A two-helix minibinder against FMN reductase

The surface covered by this binder, on an FMN reductase from Alphaproteobacteria, consisted mainly of two helices and a loop running into a short strand. It was rich in alanine and glycine, whose small size leaves backbone within reach, with larger hydrophobic residues and an arginine among them.

Target sequence: MRVVGIGGTLRAGSSSERLGRAVLAACEVRGASVRMFDGPHLAQLPHFDPAMPDRSPAEAELVEAVRTADALVIASPGYHGGVSGLVKNAIDLLEDLRGDARPYFDGRPVGLIVSAAGWQAGGVTLAALRGIVHAMRGWPTPIGLAVNSIEQKPFDAEGNLAETGISAAVEAMADQLMQGVRPGA

Starting binder, 69 residues: GPPTQRDRDLDAFLENQLQNNLDQQEEAKQMYANGEIGTEQFAREYGLLADEAQQTADELQRRAERYAQ

Folding the sequences together gives this model.
């Protein structure tokens, strides 16, 4: 069982990226193989061009990982009422999966995490991401995380996820992701 | 069955997220009433917030039903 995370900013270790990694770690504890495409990877992606005949190694790596994923985590800062440009560009690249037997996110659960400098931006961005996931034929987990980057400190000085409510939500999202990818095997 | 401490922590998180969303909906209504945002922006943002609030409320309800079993 394979879970792929997509998330980050140009600054390594952003709150959204770290929460995405925390969900992946919780999935890994539950027996998943996990892969995170973080800010540095997303920064290597050129602007999506649907007419481009050849993909760069960074693009191809992301597309193939999502092609074979059973579940996904998308983590983004909230900017201007929506997802970041970096994360949206990565999502747009998944148009390359349009011809697959299961295009885009078809039949796969997607966990959503937003970190924003205010509650308003977080809620709007989370809802917008749910819409994007539905448009790409995935199904967002019932629990989504909207975290206020100014008012909340989810990680302690040692880098551990210490805020009990957010920790419980991370575990619950992992449960929903793993339950959604547990076919009658 | 009765909620565990992990359940109570999660429910408290979801209740707080829902309350923050409801506060954002009220702020959007006030901004629209004051002319600070237009009809199309209000309809989009309020609709998105209401959809997200419904998801959180539905999850809280499903969890409460499980506790009562």
């Amino acid at each position: 069982m394979r879970v792929v995370g997509i998330g980050g900013t140009l600054r390594a270790g952003s709150s959204s990226e770290r929460l995405g990694r925390a969900v992946l770690a919780a999935c890994e504890v539950r027996g998943a193989s996990v892969r995170m495409f973080d800010g540095p990877h997303l920064a290597q992606l050129p602007h999506f061009d649907p007419a481009m005949p050849d993909r760069s190694p960074a693009e191809a790596e992301l597309v193939e990982a999502v092609r074979t994923a059973d579940a996904l985590v998308i983590a983004s800062p909230g900017y201007h009422g929506g997802v970041s440009g970096l994360v949206k560009n990565a999502i747009d690249l998944l148009e390359d999966l349009r011809g697959d037997a299961r295009p885009y996110f078809d039949g796969r659960p997607v966990g959503l995490i937003v970190s924003a400098a205010g509650w308003q931006a977080g809620g709007v961005t989370l809802a917008a991401l749910r819409g994007i996931v539905h448009a790409m034929r995935g199904w967002p987990t019932p629990i989504g995380l909207a975290v206020n980057s100014i008012e909340q400190k989810p990680f302690d000085a040692e880098g551990n996820l210490a805020e009990t409510g957010i920790s419980a939500a991370v575990e619950a999202m992992a449960d929903q992701l793993m339950q959604g990818v547990r076919p009658g095997a | 069955g009765p909620p565990t401490q992990r359940d109570r922590d999660l429910d408290a998180f979801l209740e707080n997220q829902l309350q923050n969303n409801l506060d954002q909906q009220e702020e959007a209504k006030q901004m629209y009433a004051n002319g600070e945002i237009g009809t199309e922006q209000f309809a989009r943002e309020y609709g998105l917030l209401a959809d997200e609030a419904q998801q959180t409320a539905d999850e809280l309800q499903r969890r409460a039903e499980r506790y009562a079993q």

The binder's first helix lay against the target's G144 to A146 stretch and the helix bearing A169, while its second helix covered the target from G123 to R130. All structures and outcomes here were computed from models of the interface, and none was measured. Each round made one or more substitutions in the best design so far, called the reference, and was compared with it.

Round 1 made Q55R in the second helix, where the glutamine had rested against the target's R130. It was worth a look, because it did not move predicted binding. The arginine still lay against R130, bringing two positive charges together, while the binder's R6 and E45 gained contacts with the target's E171 and V124, respectively. These gains may have offset any repulsion.

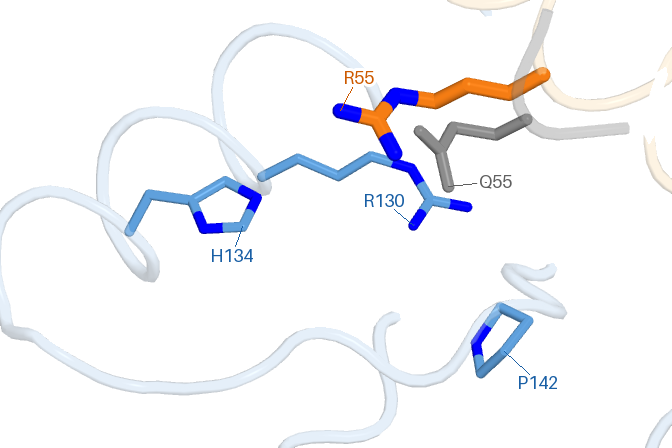
Q55R is shown near the target's R130, H134 and P142, with the old side chain gray, the new one orange and target residues blue. Throughout, dashed lines are the polar contacts of just the one model drawn; the discussion ignores those that don't recur across predictions.

Round 2 combined R44G+L49E in the second helix. R44 had grazed the target's G81 and V124, and L49 had covered its G123 and V124. Given this pair, the model expected diminished binding. G44 made no lasting contact, E49 kept only V124, and the binder's Q24 lost the target's W119. A charge on a nonpolar patch could have been costly, as could a helix-loosening glycine, but the two were not separated.

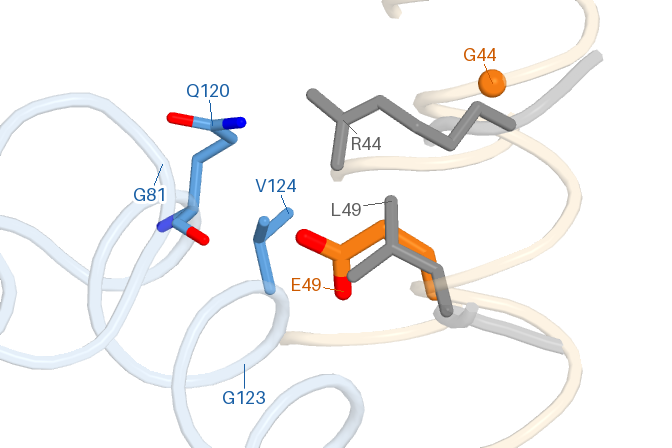
R44G+L49E is shown with the target's G81, Q120, G123 and V124.

Round 3 made N16M, at a first-helix position with no consistent target contact. What it did to predicted binding was leave it as it was. The methionine only brushed the target's Q152, probably burying too little surface to matter.

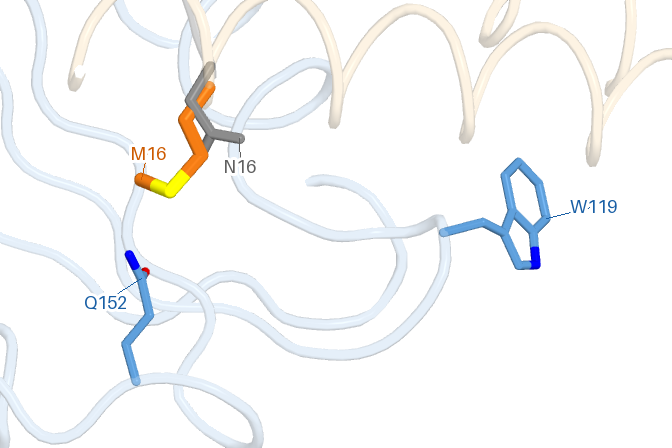
N16M is shown with the target's W119 and Q152.

Round 4 tried Q41A in the second helix, where the glutamine had no regular partner on the target. The substitution did not shift modelled binding. Alanine found no partner either, as suited a position outside the interface.

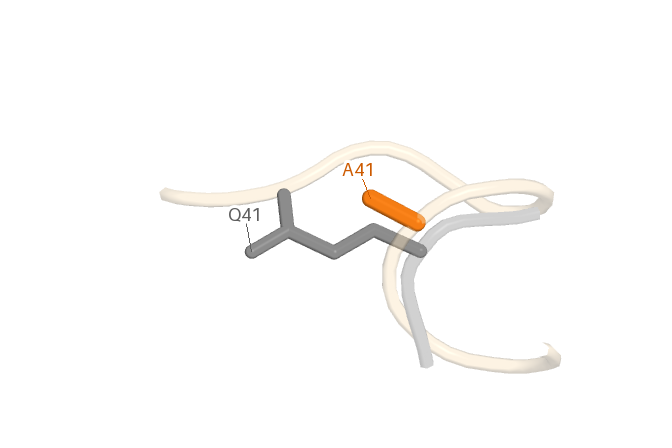
Q41A is shown, with no target residue near enough to draw.

Round 5 made L48M, replacing a second-helix leucine that sat on the target's V124 and A127. With this change, the model expected unaltered binding. The methionine kept A127 and exchanged V124 for A128, so one flexible hydrophobic side chain apparently stood in for another of similar size.

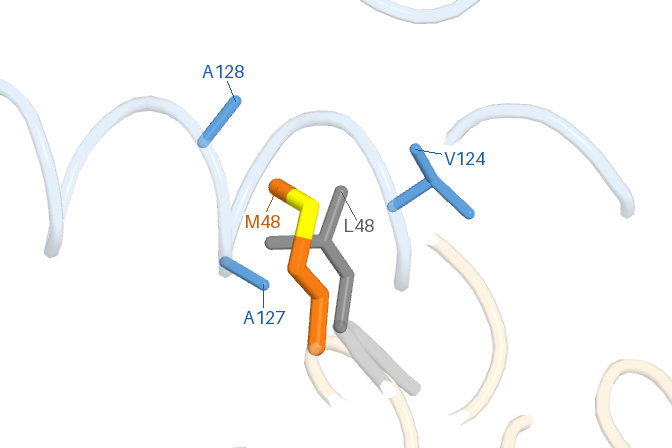
L48M is shown with the target's V124, A127 and A128.

Round 6 introduced E52Y in the second helix. The glutamate had touched the target's L126 and formed a salt bridge with its R130. The computed effect was to leave binding about where it stood. The tyrosine lay against both residues and hydrogen-bonded to the target's G144 backbone. The binder's L48 also reached A128 and its Q55 bonded to R130, but its L49 lost G123 and its E59 lost I143. The gains seemed to balance the losses, salt bridge included.

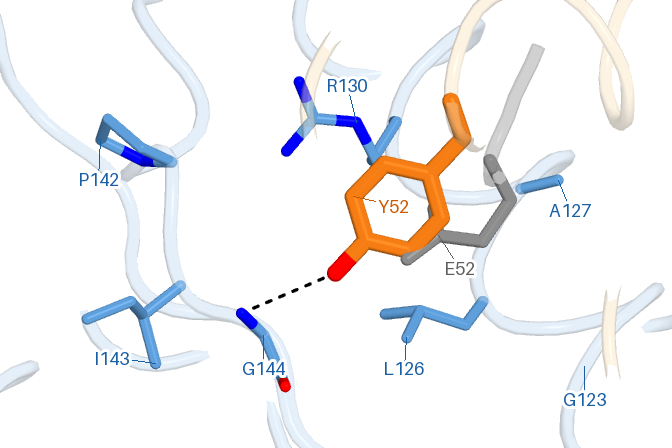
E52Y is shown with target residues including L126, R130 and G144.

Round 7 paired L10M+Q24V in the first helix. L10 had nestled among the target's I143, A168, A169 and A172, and Q24 had leaned on its W119. The pair deserved attention because it greatly impaired predicted binding. The model could no longer place the binder reliably, so no new contacts could be read. A poorer fit at position 10 or valine's low helix propensity might have contributed, but neither substitution was tested alone.

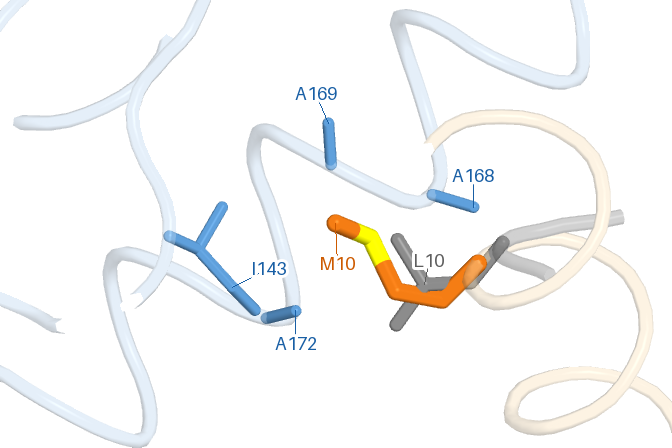
L10M is shown with the target's I143, A168, A169 and A172.

Round 8 made F13Q, removing a first-helix ring that lay across the target's L145, G165, I166 and A169. Given F13Q, the model expected sharply diminished binding, and the binder's position became uncertain. A polar amide probably could not replace a broad aromatic face on this hydrophobic patch.

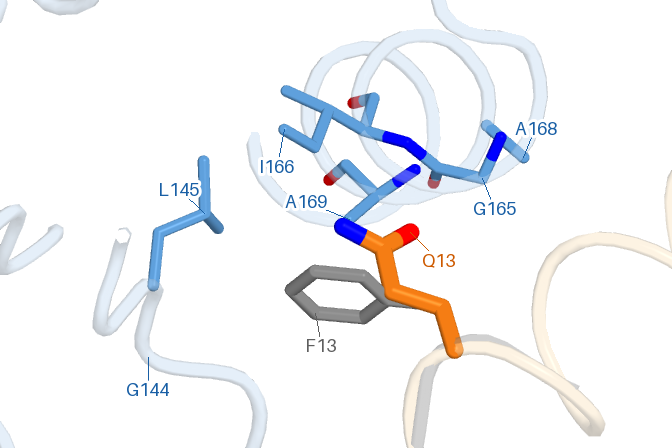
F13Q is laid onto the reference pose, with target residues including L145, G165, I166 and A169.

Round 9 made Q17E in the first helix. The glutamine had hydrogen-bonded to the target's backbone at G144 and A146 and rested against A146. What the substitution did to predicted binding was weaken it severely. The glutamate lost both bonds and only skimmed W119 and A146, although the binder's E45 gained contact with the target's V124. Glutamine's amide both donates and accepts hydrogen bonds, whereas a carboxylate only accepts, which likely spoiled the pairing with the backbone.

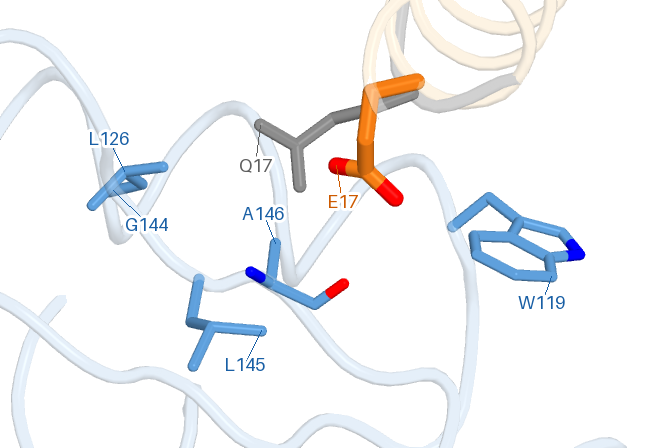
Q17E is shown with target residues including W119, G144 and A146.

Round 10 tried L48W, again replacing the leucine over the target's V124 and A127. It merited a look because it impaired modelled binding. The tryptophan retained only A127. Since methionine had been tolerated, the likely trouble was the bulk and rigidity of the ring.

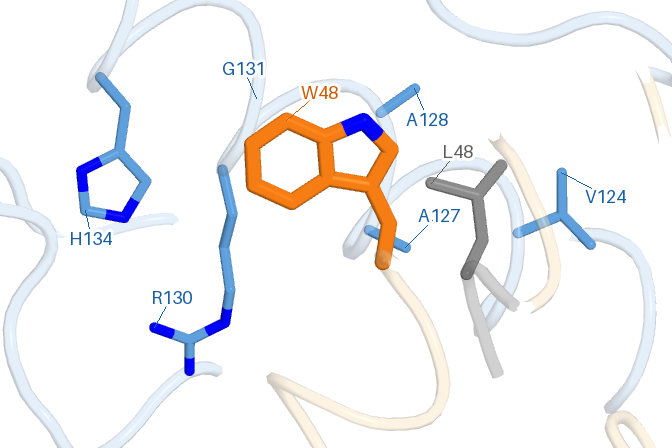
L48W is shown with target residues including V124, A127 and A128.

Round 11 combined R6H+E59M. R6, in the first helix, had lightly touched the target's A168 and E171, and E59, in the second, had lain on its I143. Given both changes, the model expected essentially unaltered binding. H6 settled on A168, M59 covered P142 and I143, and the binder's E45 reached the target's V124. These extra contacts, mostly peripheral, apparently added little.

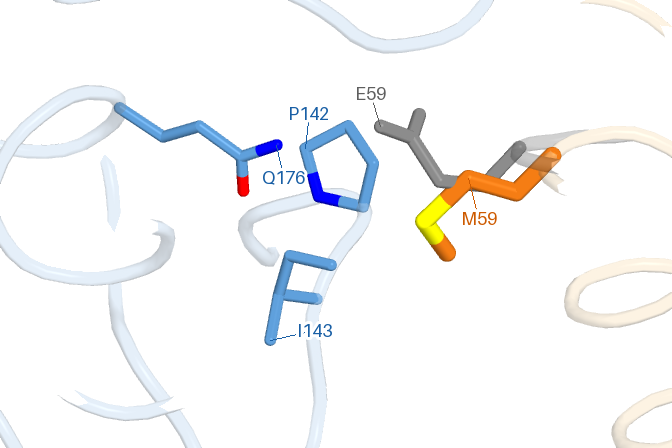
E59M is shown with the target's P142, I143 and Q176.

Round 12 made Q24E, at the first-helix glutamine beside the target's W119. What it did to predicted binding was strengthen it, and this variant replaced the starting design as the reference. The glutamate kept W119 and added a hydrogen bond to the target's G123 backbone. G123 lay near the beginning of a helix, where free backbone NH groups often welcome a negative charge, and this plausibly explained the gain.

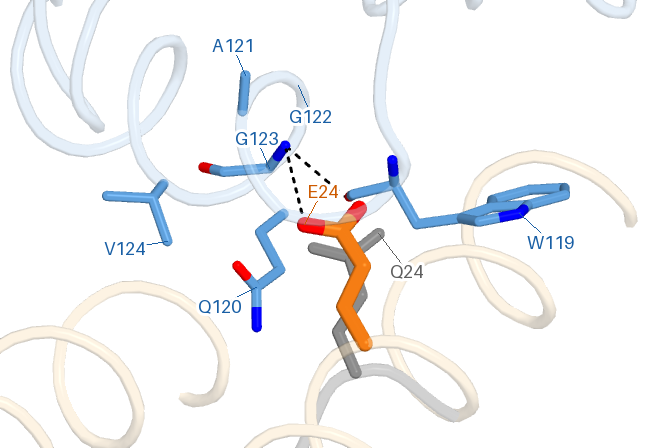
Q24E is shown with the target's W119 through V124.

Round 13 tried N21L+Q55H. N21, in the first helix, had made no stable target contact, and Q55 had rested on the target's R130. The pair was worth noting because it improved computed binding, and both substitutions joined Q24E in the reference. L21 covered the target's G123. H55 lay against R130 and P142, hydrogen-bonding to the former and to the backbone of the latter, and the binder's L14 gained the target's I143. Histidine, usually uncharged, may have suited this spot better than arginine had, but the gain could equally have come from the leucine.

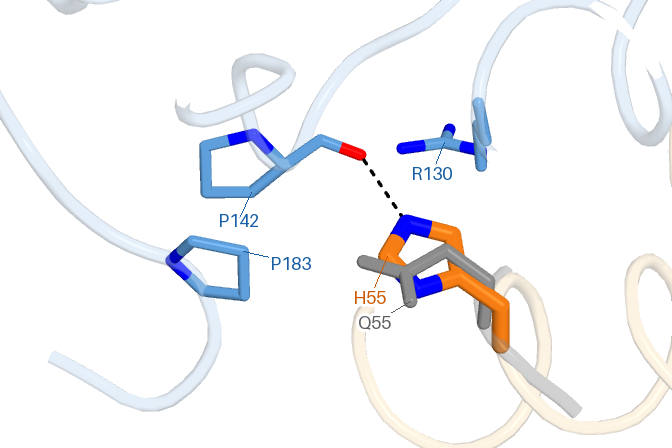
Q55H is shown with the target's R130, P142 and P183.

Round 14 made L10R+N20Y in the first helix. In the reference, L10 sat on the target's A168, A169 and A172, while N20 had no persistent contact. Given this pair, the model expected much poorer binding and found no dependable placement for the binder. A long, charged side chain on an alanine patch was a plausible cause, though the tyrosine could not be excluded.

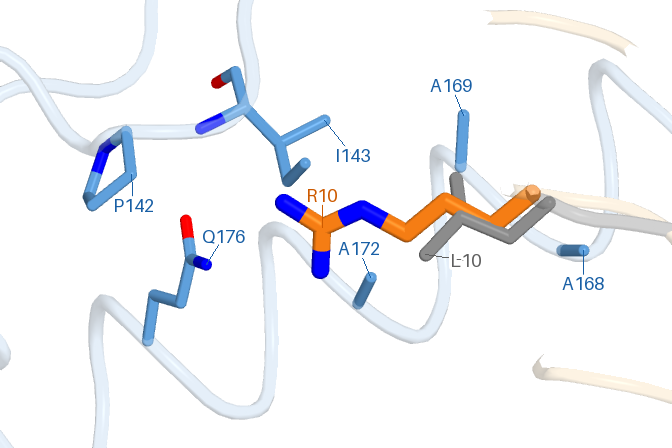
L10R is laid onto the reference pose, with target residues including A168, A169 and A172.

Round 15 tried L10Q+N16R, replacing the same leucine on the target's alanines and an asparagine that now grazed its Q152. The predicted effect was to weaken binding. Q10 kept A168 and A172 but lost A169, and R16 formed a salt bridge with the target's E163. The binder's H55 also lost its hydrogen bonds and its contact with P142. The salt bridge apparently could not make up for these losses, although neither substitution could be blamed alone.

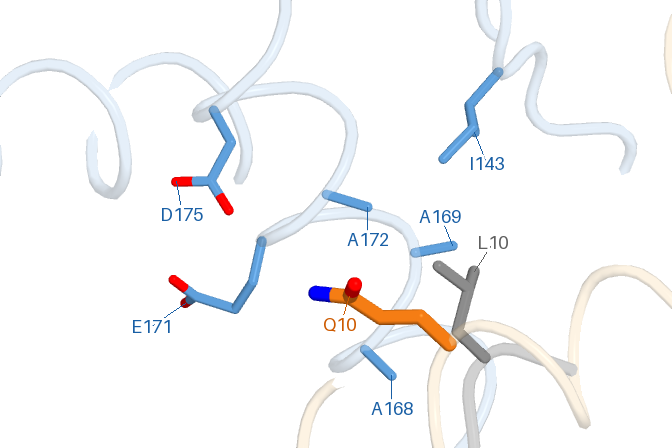
L10Q is shown with target residues including A168, A169 and A172.

Round 16 made R62K in the second helix, where the arginine had no sustained contact with the target. It was worth a look, because it improved predicted binding, and it was carried into the reference. The lysine made no sustained contact either, and the binder's E59 lost the target's I143, so the contacts did not explain the result.

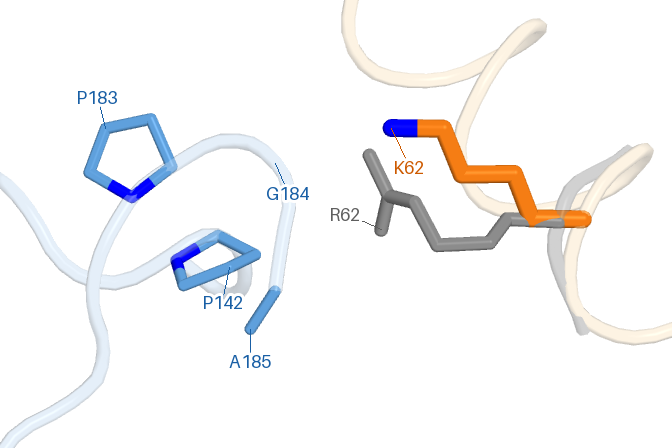
R62K is shown with the target's P142, P183, G184 and A185.

Round 17 made Q25M, at a first-helix glutamine that had not engaged the target consistently. Given Q25M, the model expected unaltered binding, and the reference stood. The methionine also stayed unengaged, the likely reason, and a new contact between the binder's R6 and the target's E171 made no evident difference.

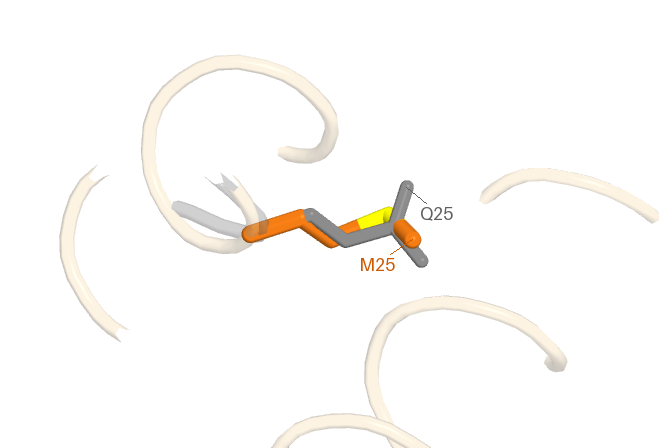
Q25M is shown, with no target residue close enough to include.

The best design overall carried N21L+Q24E+Q55H+R62K. It was predicted to bind far better than the start, and its interface was modelled with confidence.

Its sequence: GPPTQRDRDLDAFLENQLQNLLDEQEEAKQMYANGEIGTEQFAREYGLLADEAQHTADELQKRAERYAQ

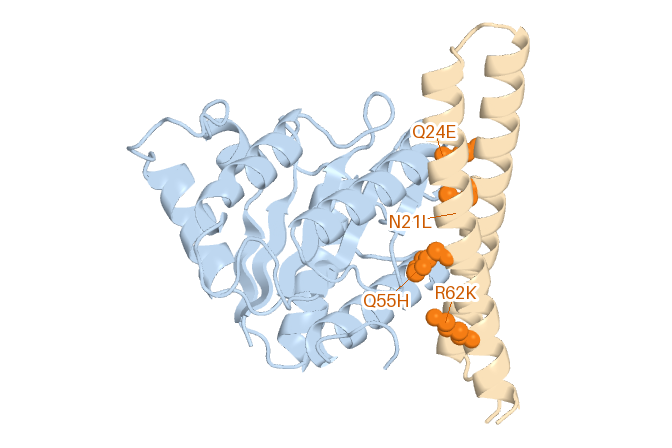
The whole complex is shown with the target pale blue, the binder pale orange and the side chains changed by N21L+Q24E+Q55H+R62K as orange spheres.

On the binder's first helix, the predictions favored leucine at position 10 for the target's alanine patch, phenylalanine at 13 for the surface around L145 and I166, and a neutral amide at 17 for the G144 and A146 backbone. The evidence for L10 came only from paired substitutions. Glutamate was favored at 24, by the target's G123 backbone, so the same change from glutamine helped or harmed according to the backbone it faced. Leucine at 21 and histidine at 55 were favored together, reaching the target's G123 and its R130 and P142, respectively.

On the second helix, the predictions favored a medium-sized hydrophobic residue at 48 and, less certainly, leucine at 49, over the target's G123 to A128 stretch. Position 52 accepted glutamate or tyrosine beside the target's R130, and lysine was preferred at 62 for no visible reason. The predictions argued against glutamine at 13, a carboxylate at 17 and a bulky ring at 48, and more tentatively against polar or charged residues at 10 and 49 or glycine at 44.